# Sequence changes in a 66-residue minibinder against the lipoprotein LptE

## Sequences and site

The target is the LPS assembly lipoprotein LptE from Thiomicrorhabdus, possibly one domain of it. LptE works with LptD to place lipopolysaccharide in the bacterial outer membrane.

Target sequence: MTTKRSTRWYRFGFILVWAALLSACSFQLRGTGAQTGVLQKVYVEELDGLDYDLRRAILSHWPDGGIQLATSLKEAQVTVSLGQPEFRQRRTARSGQGDTTAELLSLSIAYSLYAEKNDRLLSAGRLQVQRDRQLQPDAVLASEAELKSLRGQMSQALADKLLFKVHSDYSTYLKARKGGSAQ

Starting binder sequence: ESEEELVIRVGKELKRMEGDPARQVRYLEEVLKGEEKYSPSVVAMLRSKKRYLQTEAAQQQAAAAQ

Structure prediction before any mutation:
Amino acid sequence: MTTKRSTRWYRFGFILVWAALLSACSFQLRGTGAQTGVLQKVYVEELDGLDYDLRRAILSHWPDGGIQLATSLKEAQVTVSLGQPEFRQRRTARSGQGDTTAELLSLSIAYSLYAEKNDRLLSAGRLQVQRDRQLQPDAVLASEAELKSLRGQMSQALADKLLFKVHSDYSTYLKARKGGSAQ
Amino acid sequence: ESEEELVIRVGKELKRMEGDPARQVRYLEEVLKGEEKYSPSVVAMLRSKKRYLQTEAAQQQAAAAQ
């Protein structure tokens, strides 16, 4: 009686289970999104040299908005070139004693968006956010803390506008390519 | 409606509702009812935008109550 018969069906079943597990792991590769043409990877030129509040806002907000920040333009679907943000305070009201009692705060930035590894300009322009504030002349330290907080919030709002602009302009580019390439 | 056309339409509608973040939130909630049709990247962007606008709506209402 031969009792050493190899059970090929048991090994075959084990191999099939391992193959299924390997296939499941490959579904988690990030390349699938790029195959659909939807925006996933963005490179921001000279991000390390960007204004701290705006840089931090981009780093914290854009990944939550479905964007991976690429380390080079070679990996990116869109390259973003930014100027430094321009912050302005304009006095809008004064007290009877000449103290400023209201201001208009403005934060703006010049941008350019590129596709095809910087070979195709998608758009260029300027984005802006504004905030009104009221001042109490007798509360200088509180006024400075409020200003710092408002600049942070305005930087977050500007980063959000940029994020949506990148998505929108890339979607317009893809639509134009599909229409133009439908030969 | 393609996903690209959706993103473009959402941008136009949110701009039309500029200054009314509560209305913008309600619009995005309607868009997100169909979220299973969209890529994870677009859904994440729409949810992030909605969350930001909810914060703005709350801040606007708090300021009006003062």

All structures and outcomes here are computed, not measured: each change is judged by how favorably a structure prediction model rates the interface.

The target site centers on one face of a helix, where Asp160, Lys161, Leu163, Phe164, His167, Ser168, Ser171, Leu174, Lys175 and Lys178 are exposed. Beside it lie Asp64 and Gly65, then the loop residues Gly66 to Gln68 and Thr36 to Gln40. The surface therefore offers an aromatic ring, lysines toward one end, and flexible, glycine-containing loops. The binder's first and third helices, with the loop before the third, supply the positions discussed below. The model does not place the starting binder reliably, so its initial contacts are unknown.

## 1. Leucine 53 to phenylalanine

The substitution is in the binder's third helix, and the variant underperforms the parent sequence in silico. Neither Leu53 nor Phe53 belongs to a reliably placed complex, so no contact can be compared. Phenylalanine is larger and aromatic, but the model does not show what it would meet, and the loss stays unexplained. The parent sequence is unchanged.

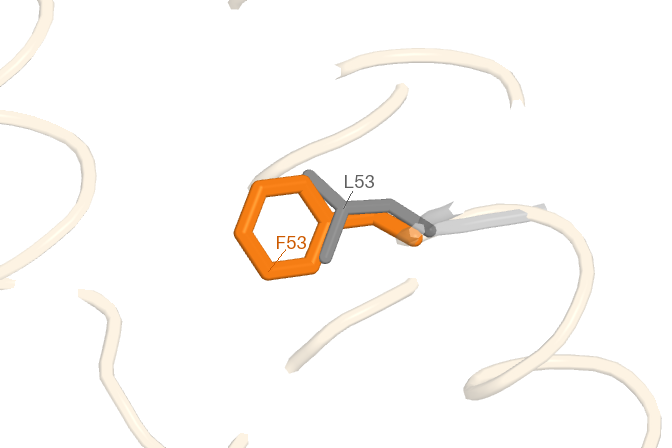
Close-up of leucine 53 to phenylalanine, with the old side chain gray, the new one orange and the old binder laid onto the new pose; target residues would be blue, but none is close enough to be drawn. Only one of the repeated predictions is pictured each time, with dashes for its possible hydrogen bonds; only those that persist from model to model count as bonds in the text.

## 2. Leucine 14 to lysine, with lysine 49 to phenylalanine

This variant changes helix 1 and helix 3 together, and it outperforms the parent sequence in silico by a large margin. The parent gives no dependable contacts for either residue. In the variant, the binder's Phe49 rests against the target's Phe164, while Lys14 has no lasting target contact. An aromatic side chain plausibly suits Phe164 better than a charged lysine does, but the two substitutions are not separated here. Both are carried forward.

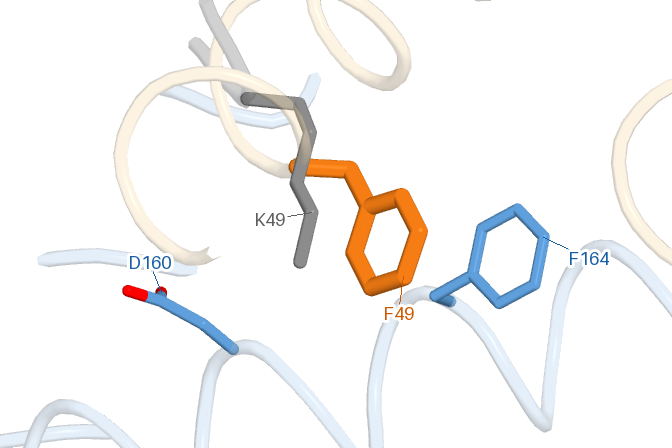
Close-up of lysine 49 to phenylalanine, with target residues Asp160 and Phe164.

## 3. Alanine 44 to arginine

At this helix 3 position the predicted effect is negative. Ala44 of the binder sits against the target's Gly65; Arg44 keeps that contact and adds Gly66. The longer, charged side chain thus reaches more of the target without a better result, and the contacts do not explain why. Alanine stays in the parent sequence.

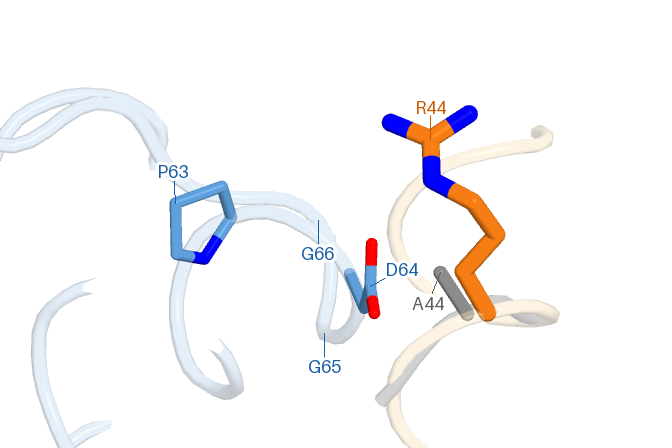
Close-up of alanine 44 to arginine, with target residues Pro63, Asp64, Gly65 and Gly66.

## 4. Isoleucine 8 to leucine

The variant underperforms the parent sequence in silico. This helix 1 residue touches the target's Ser171, Thr172 and Lys175 both before and after the change. The differences lie nearby: the binder's Glu5 no longer contacts Lys175, and its Val7 no longer contacts Ser168. Leucine is as greasy as isoleucine but differently branched, so shape may matter more than hydrophobicity. Isoleucine is retained.

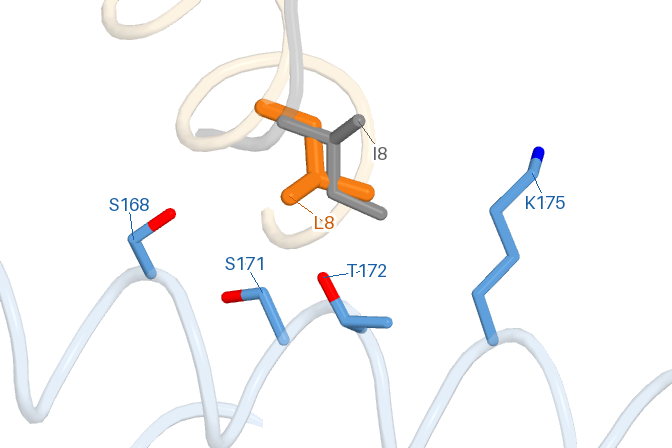
Close-up of isoleucine 8 to leucine, with target residues Ser168, Ser171, Thr172 and Lys175.

## 5. Glutamate 3 to methionine, with tyrosine 52 to histidine

Together, these substitutions in helix 1 and helix 3 have a strongly negative predicted effect. In the parent, the binder's Glu3 lies against the target's Thr36 and Val38, and Tyr52 covers Ala157, Asp160 and Lys161. The variant has no trustworthy placement, so neither new residue can be assigned a contact. Histidine is smaller and more polar than tyrosine, which may weaken that coverage, though the methionine could also contribute. Neither change is kept.

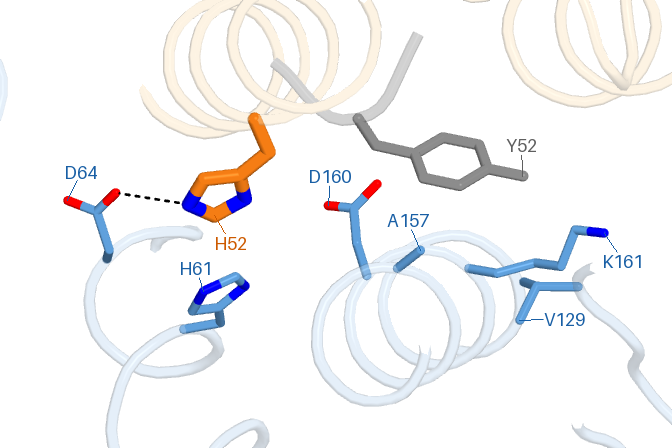
Close-up of tyrosine 52 to histidine, with target residues His61, Asp64, Val129, Ala157, Asp160 and Lys161.

## 6. Methionine 17 to leucine, with phenylalanine 49 to leucine

This variant falls far below the parent sequence in silico. Met17, in helix 1, has no consistent contact with the target, whereas Phe49, in helix 3, sits on the target's Phe164. With both residues changed to leucine, the model loses its reliable pose. The missing aromatic ring at position 49 is a plausible cause, since leucine is greasy but not aromatic; even so, the pair does not isolate it. The parent sequence stands.

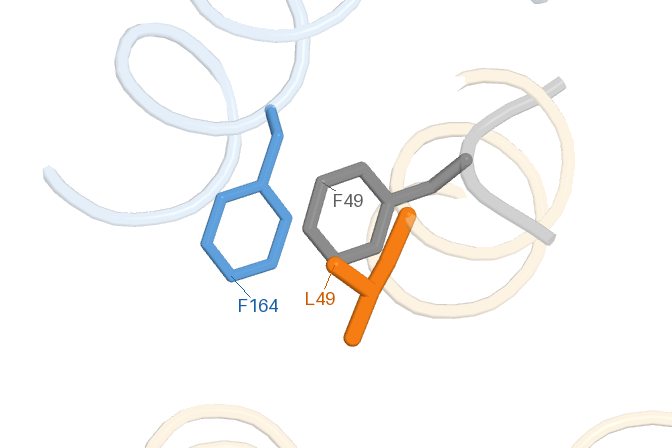
Close-up of phenylalanine 49 to leucine, with target residue Phe164.

## 7. Serine 39 to isoleucine, with tyrosine 52 to isoleucine

The predicted effect is negative, and large. Ser39, in the loop before helix 3, only grazes the target's Thr36 and Val38, while Tyr52 makes fuller contact with Ala157, Asp160 and Lys161. The variant gives no dependable contacts at either position. Isoleucine has neither the ring nor the hydroxyl of tyrosine, which may count beside Asp160 and Lys161, but the loop change cannot be excluded. Both original residues remain.

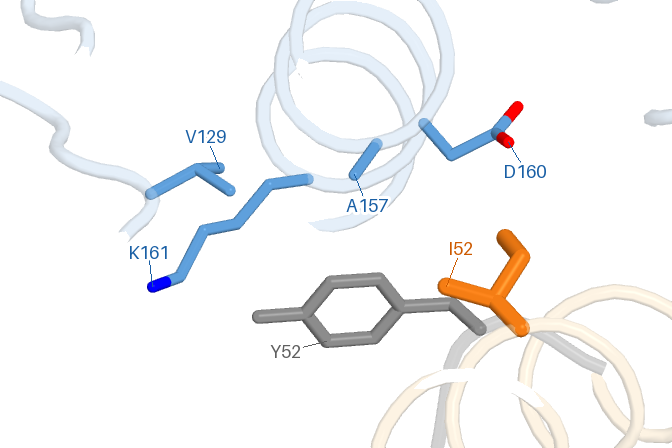
Close-up of tyrosine 52 to isoleucine, with target residues Val129, Ala157, Asp160 and Lys161.

## 8. Serine 41 to glutamine

Here a single substitution near the start of helix 3 outperforms the parent sequence in silico by a wide margin. Ser41 of the binder meets only the target's Gly66. Gln41 keeps that contact and also reaches Val38, so it touches both target loops. The likely reason is length: glutamine extends further than serine while remaining polar and uncharged. Glutamine 41 enters the parent sequence.

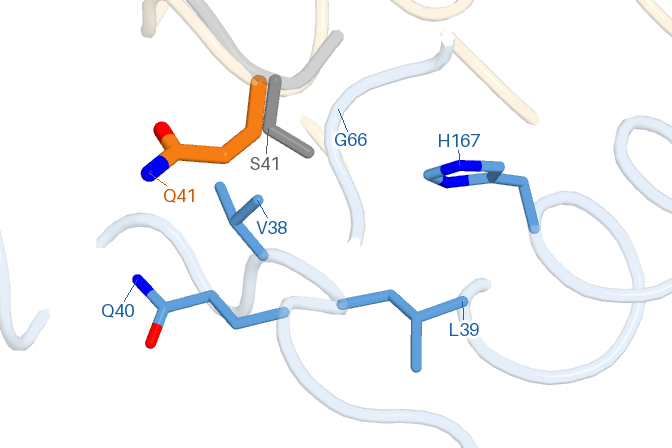
Close-up of serine 41 to glutamine, with target residues Val38, Leu39, Gln40, Gly66 and His167.

## 9. Methionine 45 to histidine

The variant underperforms the parent sequence in silico, and by a large amount. Met45, in helix 3, lies against the target's Phe164 and His167. With histidine there, the complex is no longer placed reliably and those contacts cannot be confirmed. Methionine's flexible, nonpolar side chain probably suits Phe164 better than the more polar histidine. Methionine is kept.

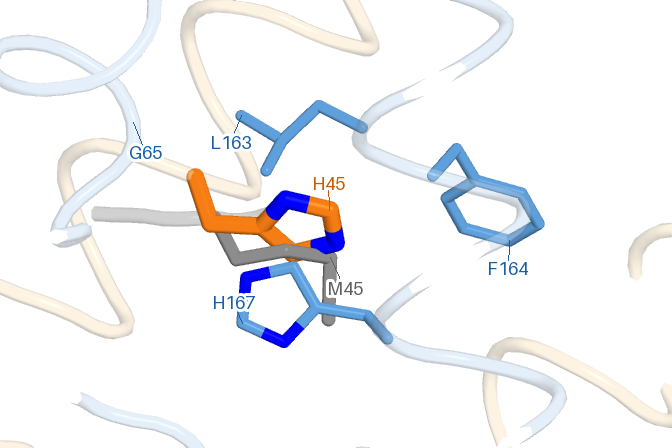
Close-up of methionine 45 to histidine, with target residues Gly65, Leu163, Phe164 and His167.

## 10. Glutamate 56 to lysine

This helix 3 substitution has a strongly negative predicted effect. In the parent, the binder's Glu56 forms a salt bridge with the target's Arg131. Lys56 has no stable target contact. The charge reversal offers a simple explanation, because lysine and arginine are both positive and should repel each other. Glutamate stays.

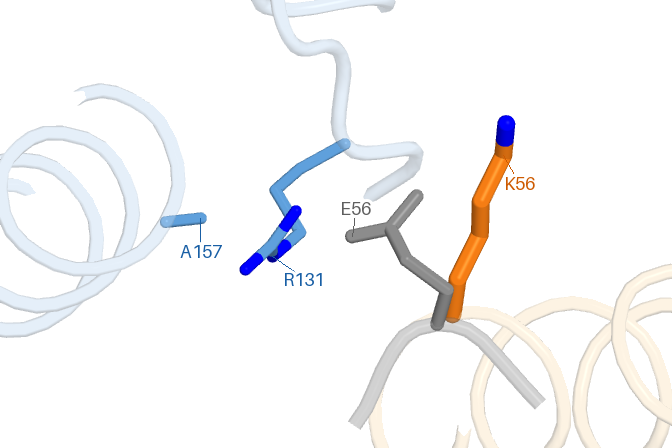
Close-up of glutamate 56 to lysine, with target residues Arg131 and Ala157.

## 11. Isoleucine 8 to glutamine, with phenylalanine 49 to serine

Two hydrophobic residues become polar, and the variant ranks far below the parent sequence in silico. Ile8 of the binder contacts the target's Ser171, Thr172 and Lys175; Gln8 instead hydrogen-bonds to Ser168. Phe49 sits on Phe164; Ser49 still touches it and hydrogen-bonds to Asp160.

The pose also shifts. The binder's Lys14 gains a salt bridge with Asp160, Met45 reaches Leu163 and Leu46 reaches Phe164. In exchange, Glu4 loses its contact with Leu174 and its salt bridge with Lys178, and Glu5 loses Lys175. The new polar contacts apparently do not repay the lost hydrophobic surface, though the share of each substitution is unknown. Neither is adopted.

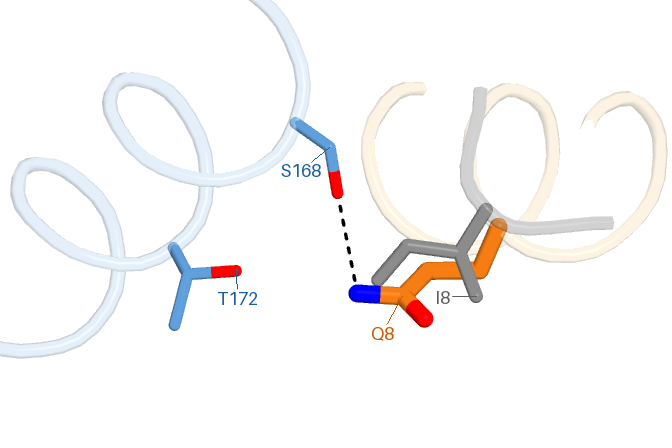
Close-up of isoleucine 8 to glutamine, with the old binder laid onto the new pose and target residues Ser168 and Thr172.

## 12. Glutamate 5 to proline, with alanine 63 to aspartate

The predicted effect of this pair is negative and large. Glu5, in helix 1, lies along the target's Lys175, and Ala63, late in helix 3, makes only a marginal contact with Asp132. Neither replacement has a reliably modelled position. Proline commonly disrupts helices, so it may disturb helix 1, but the aspartate was introduced at the same time and may share the blame. The parent sequence is unchanged.

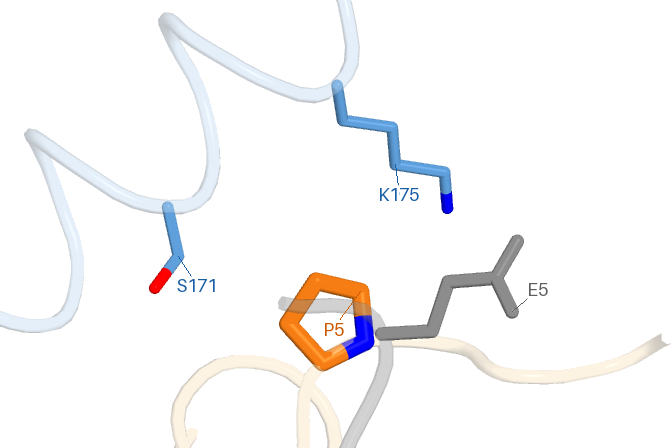
Close-up of glutamate 5 to proline, with target residues Ser171 and Lys175.

## 13. Glutamine 41 to glutamate

The variant underperforms the parent sequence in silico. Gln41 of the binder touches the target's Val38 and Gly66. Glu41 holds both, adds contact with Gln40 and hydrogen-bonds to it. Far from this position, the binder's Gln66 loses its contact with the target's Gln134. The richer local contacts do not account for the poorer result; the added negative charge is the obvious chemical difference, but its role is uncertain. Glutamine is retained.

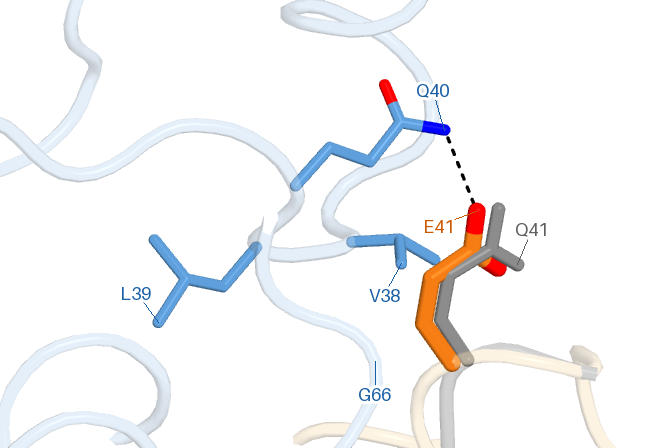
Close-up of glutamine 41 to glutamate, with target residues Val38, Leu39, Gln40 and Gly66.

## 14. Serine 48 to phenylalanine

This helix 3 variant outperforms the parent sequence in silico by a large margin. Ser48 has only slight contact with the target's Gly65, Asp160 and Leu163. Phe48 contacts all three more fully and adds Phe164 and His167.

The binder also settles differently. Its Glu5 takes over the salt bridge with Lys178 from Glu4, Ile8 gains Leu174, and Lys14 hydrogen-bonds to Ser168. Glu4 leaves Ser171, and Glu5 leaves Lys175. A large aromatic side chain probably fills this mostly hydrophobic patch better than small, polar serine. Phenylalanine 48 is carried forward.

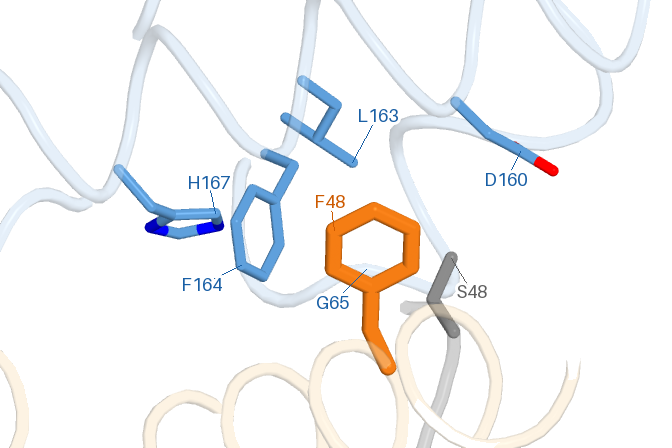
Close-up of serine 48 to phenylalanine, with target residues Gly65, Asp160, Leu163, Phe164 and His167.

## 15. Tyrosine 52 to valine

Made alone, this substitution has a strongly negative predicted effect. Tyr52 of the binder now contacts the target's Asp160, Lys161 and Phe164; Val52 keeps only Asp160. The pose shifts as well: Glu4 recovers Ser171 and the bridge to Lys178, and Glu5 recovers Lys175, while Glu5's own bridge, Ile8's contact with Leu174 and Lys14's hydrogen bond disappear. Valine is probably too small to span the surface tyrosine covers. Tyrosine stays.

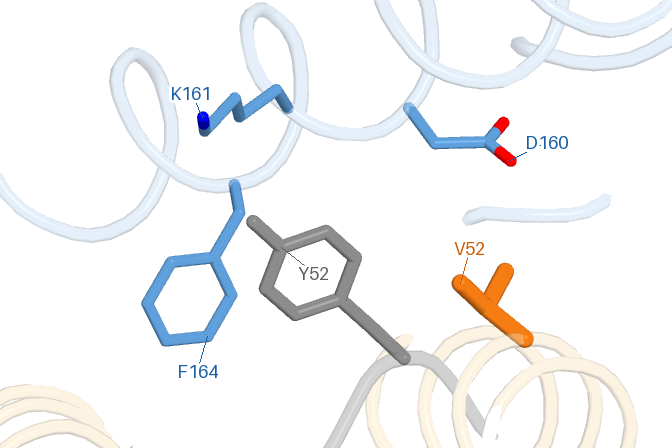
Close-up of tyrosine 52 to valine, with target residues Asp160, Lys161 and Phe164.

## 16. Isoleucine 8 to tryptophan

The larger side chain in helix 1 underperforms the parent sequence in silico. Ile8 of the binder contacts the target's Leu174 and Lys175, but Trp8 retains only Lys175. The salt bridge between the binder's Glu5 and the target's Lys178 is also lost. Tryptophan's bulk may be hard to accommodate here. Isoleucine remains.

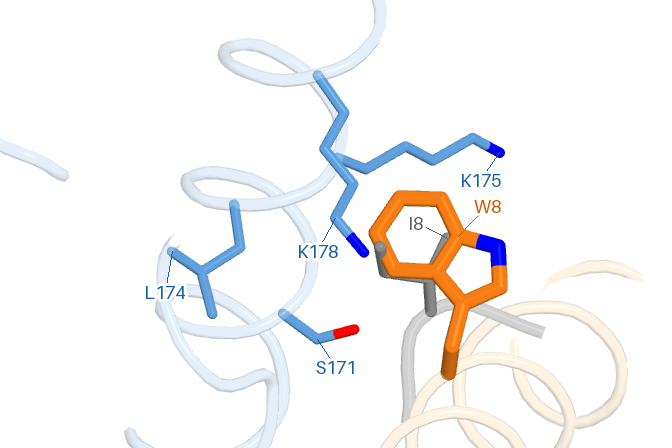
Close-up of isoleucine 8 to tryptophan, with target residues Ser171, Leu174, Lys175 and Lys178.

## 17. Lysine 14 to phenylalanine

The predicted effect is essentially neutral. Lys14, in helix 1, contacts the target's Phe164 and hydrogen-bonds to Ser168. Phe14 keeps the first contact and loses the second, while the backbone of the binder's Val7 gains a hydrogen bond to Ser171. These changes may roughly cancel. Lysine stays in the parent sequence.

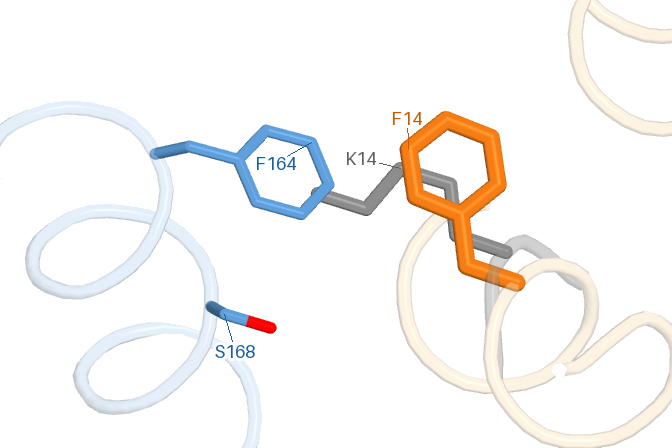
Close-up of lysine 14 to phenylalanine, with target residues Phe164 and Ser168.

## Resulting design

The best-ranked sequence is the variant from section 14. It carries lysine 14, glutamine 41, phenylalanine 48 and phenylalanine 49, and it far outperforms the starting sequence in silico.

Final binder sequence: ESEEELVIRVGKEKKRMEGDPARQVRYLEEVLKGEEKYSPQVVAMLRFFKRYLQTEAAQQQAAAAQ

Its interface is modelled with confidence, although whether it binds in reality is unknown.

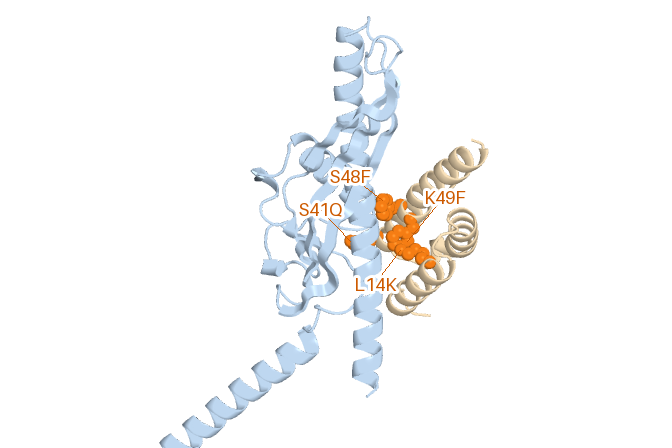
The whole final complex, with the target pale blue, the binder pale orange and the side chains that differ from the start shown as orange spheres.

## What this target favors in a binder

The predictions favor a hydrophobic, largely aromatic helix 3 laid against the target's Phe164. Position 48 gives the clearest evidence, since phenylalanine far outranks serine on its own. Position 49 also appears to want phenylalanine, but lysine, leucine and serine were each compared with it alongside a second change. Position 52 calls for tyrosine: valine alone is strongly unfavorable, and histidine and isoleucine fare badly in pairs. Methionine suits position 45, where histidine does not. Leu53 also touches Phe164 in the final model; phenylalanine ranked lower there, but only before a reliable pose existed.

At the target's loops, position 41 favors a long, neutral, polar side chain: glutamine ranks above both serine and glutamate. Position 44 is best left as small alanine rather than arginine.

On helix 1, position 8 favors isoleucine over leucine or tryptophan, and glutamine looks unpromising although it was tested only in a pair. Position 14 tolerates lysine or phenylalanine about equally. Near the target's Lys178, an acidic residue at position 5 is a sensible choice, and proline there is best avoided, though its effect was not isolated. Glutamate is also preferred to lysine at position 56, even though its bridge to Arg131 is not among the main contacts of the final model. The separate roles of positions 3, 17, 39 and 63 remain unresolved.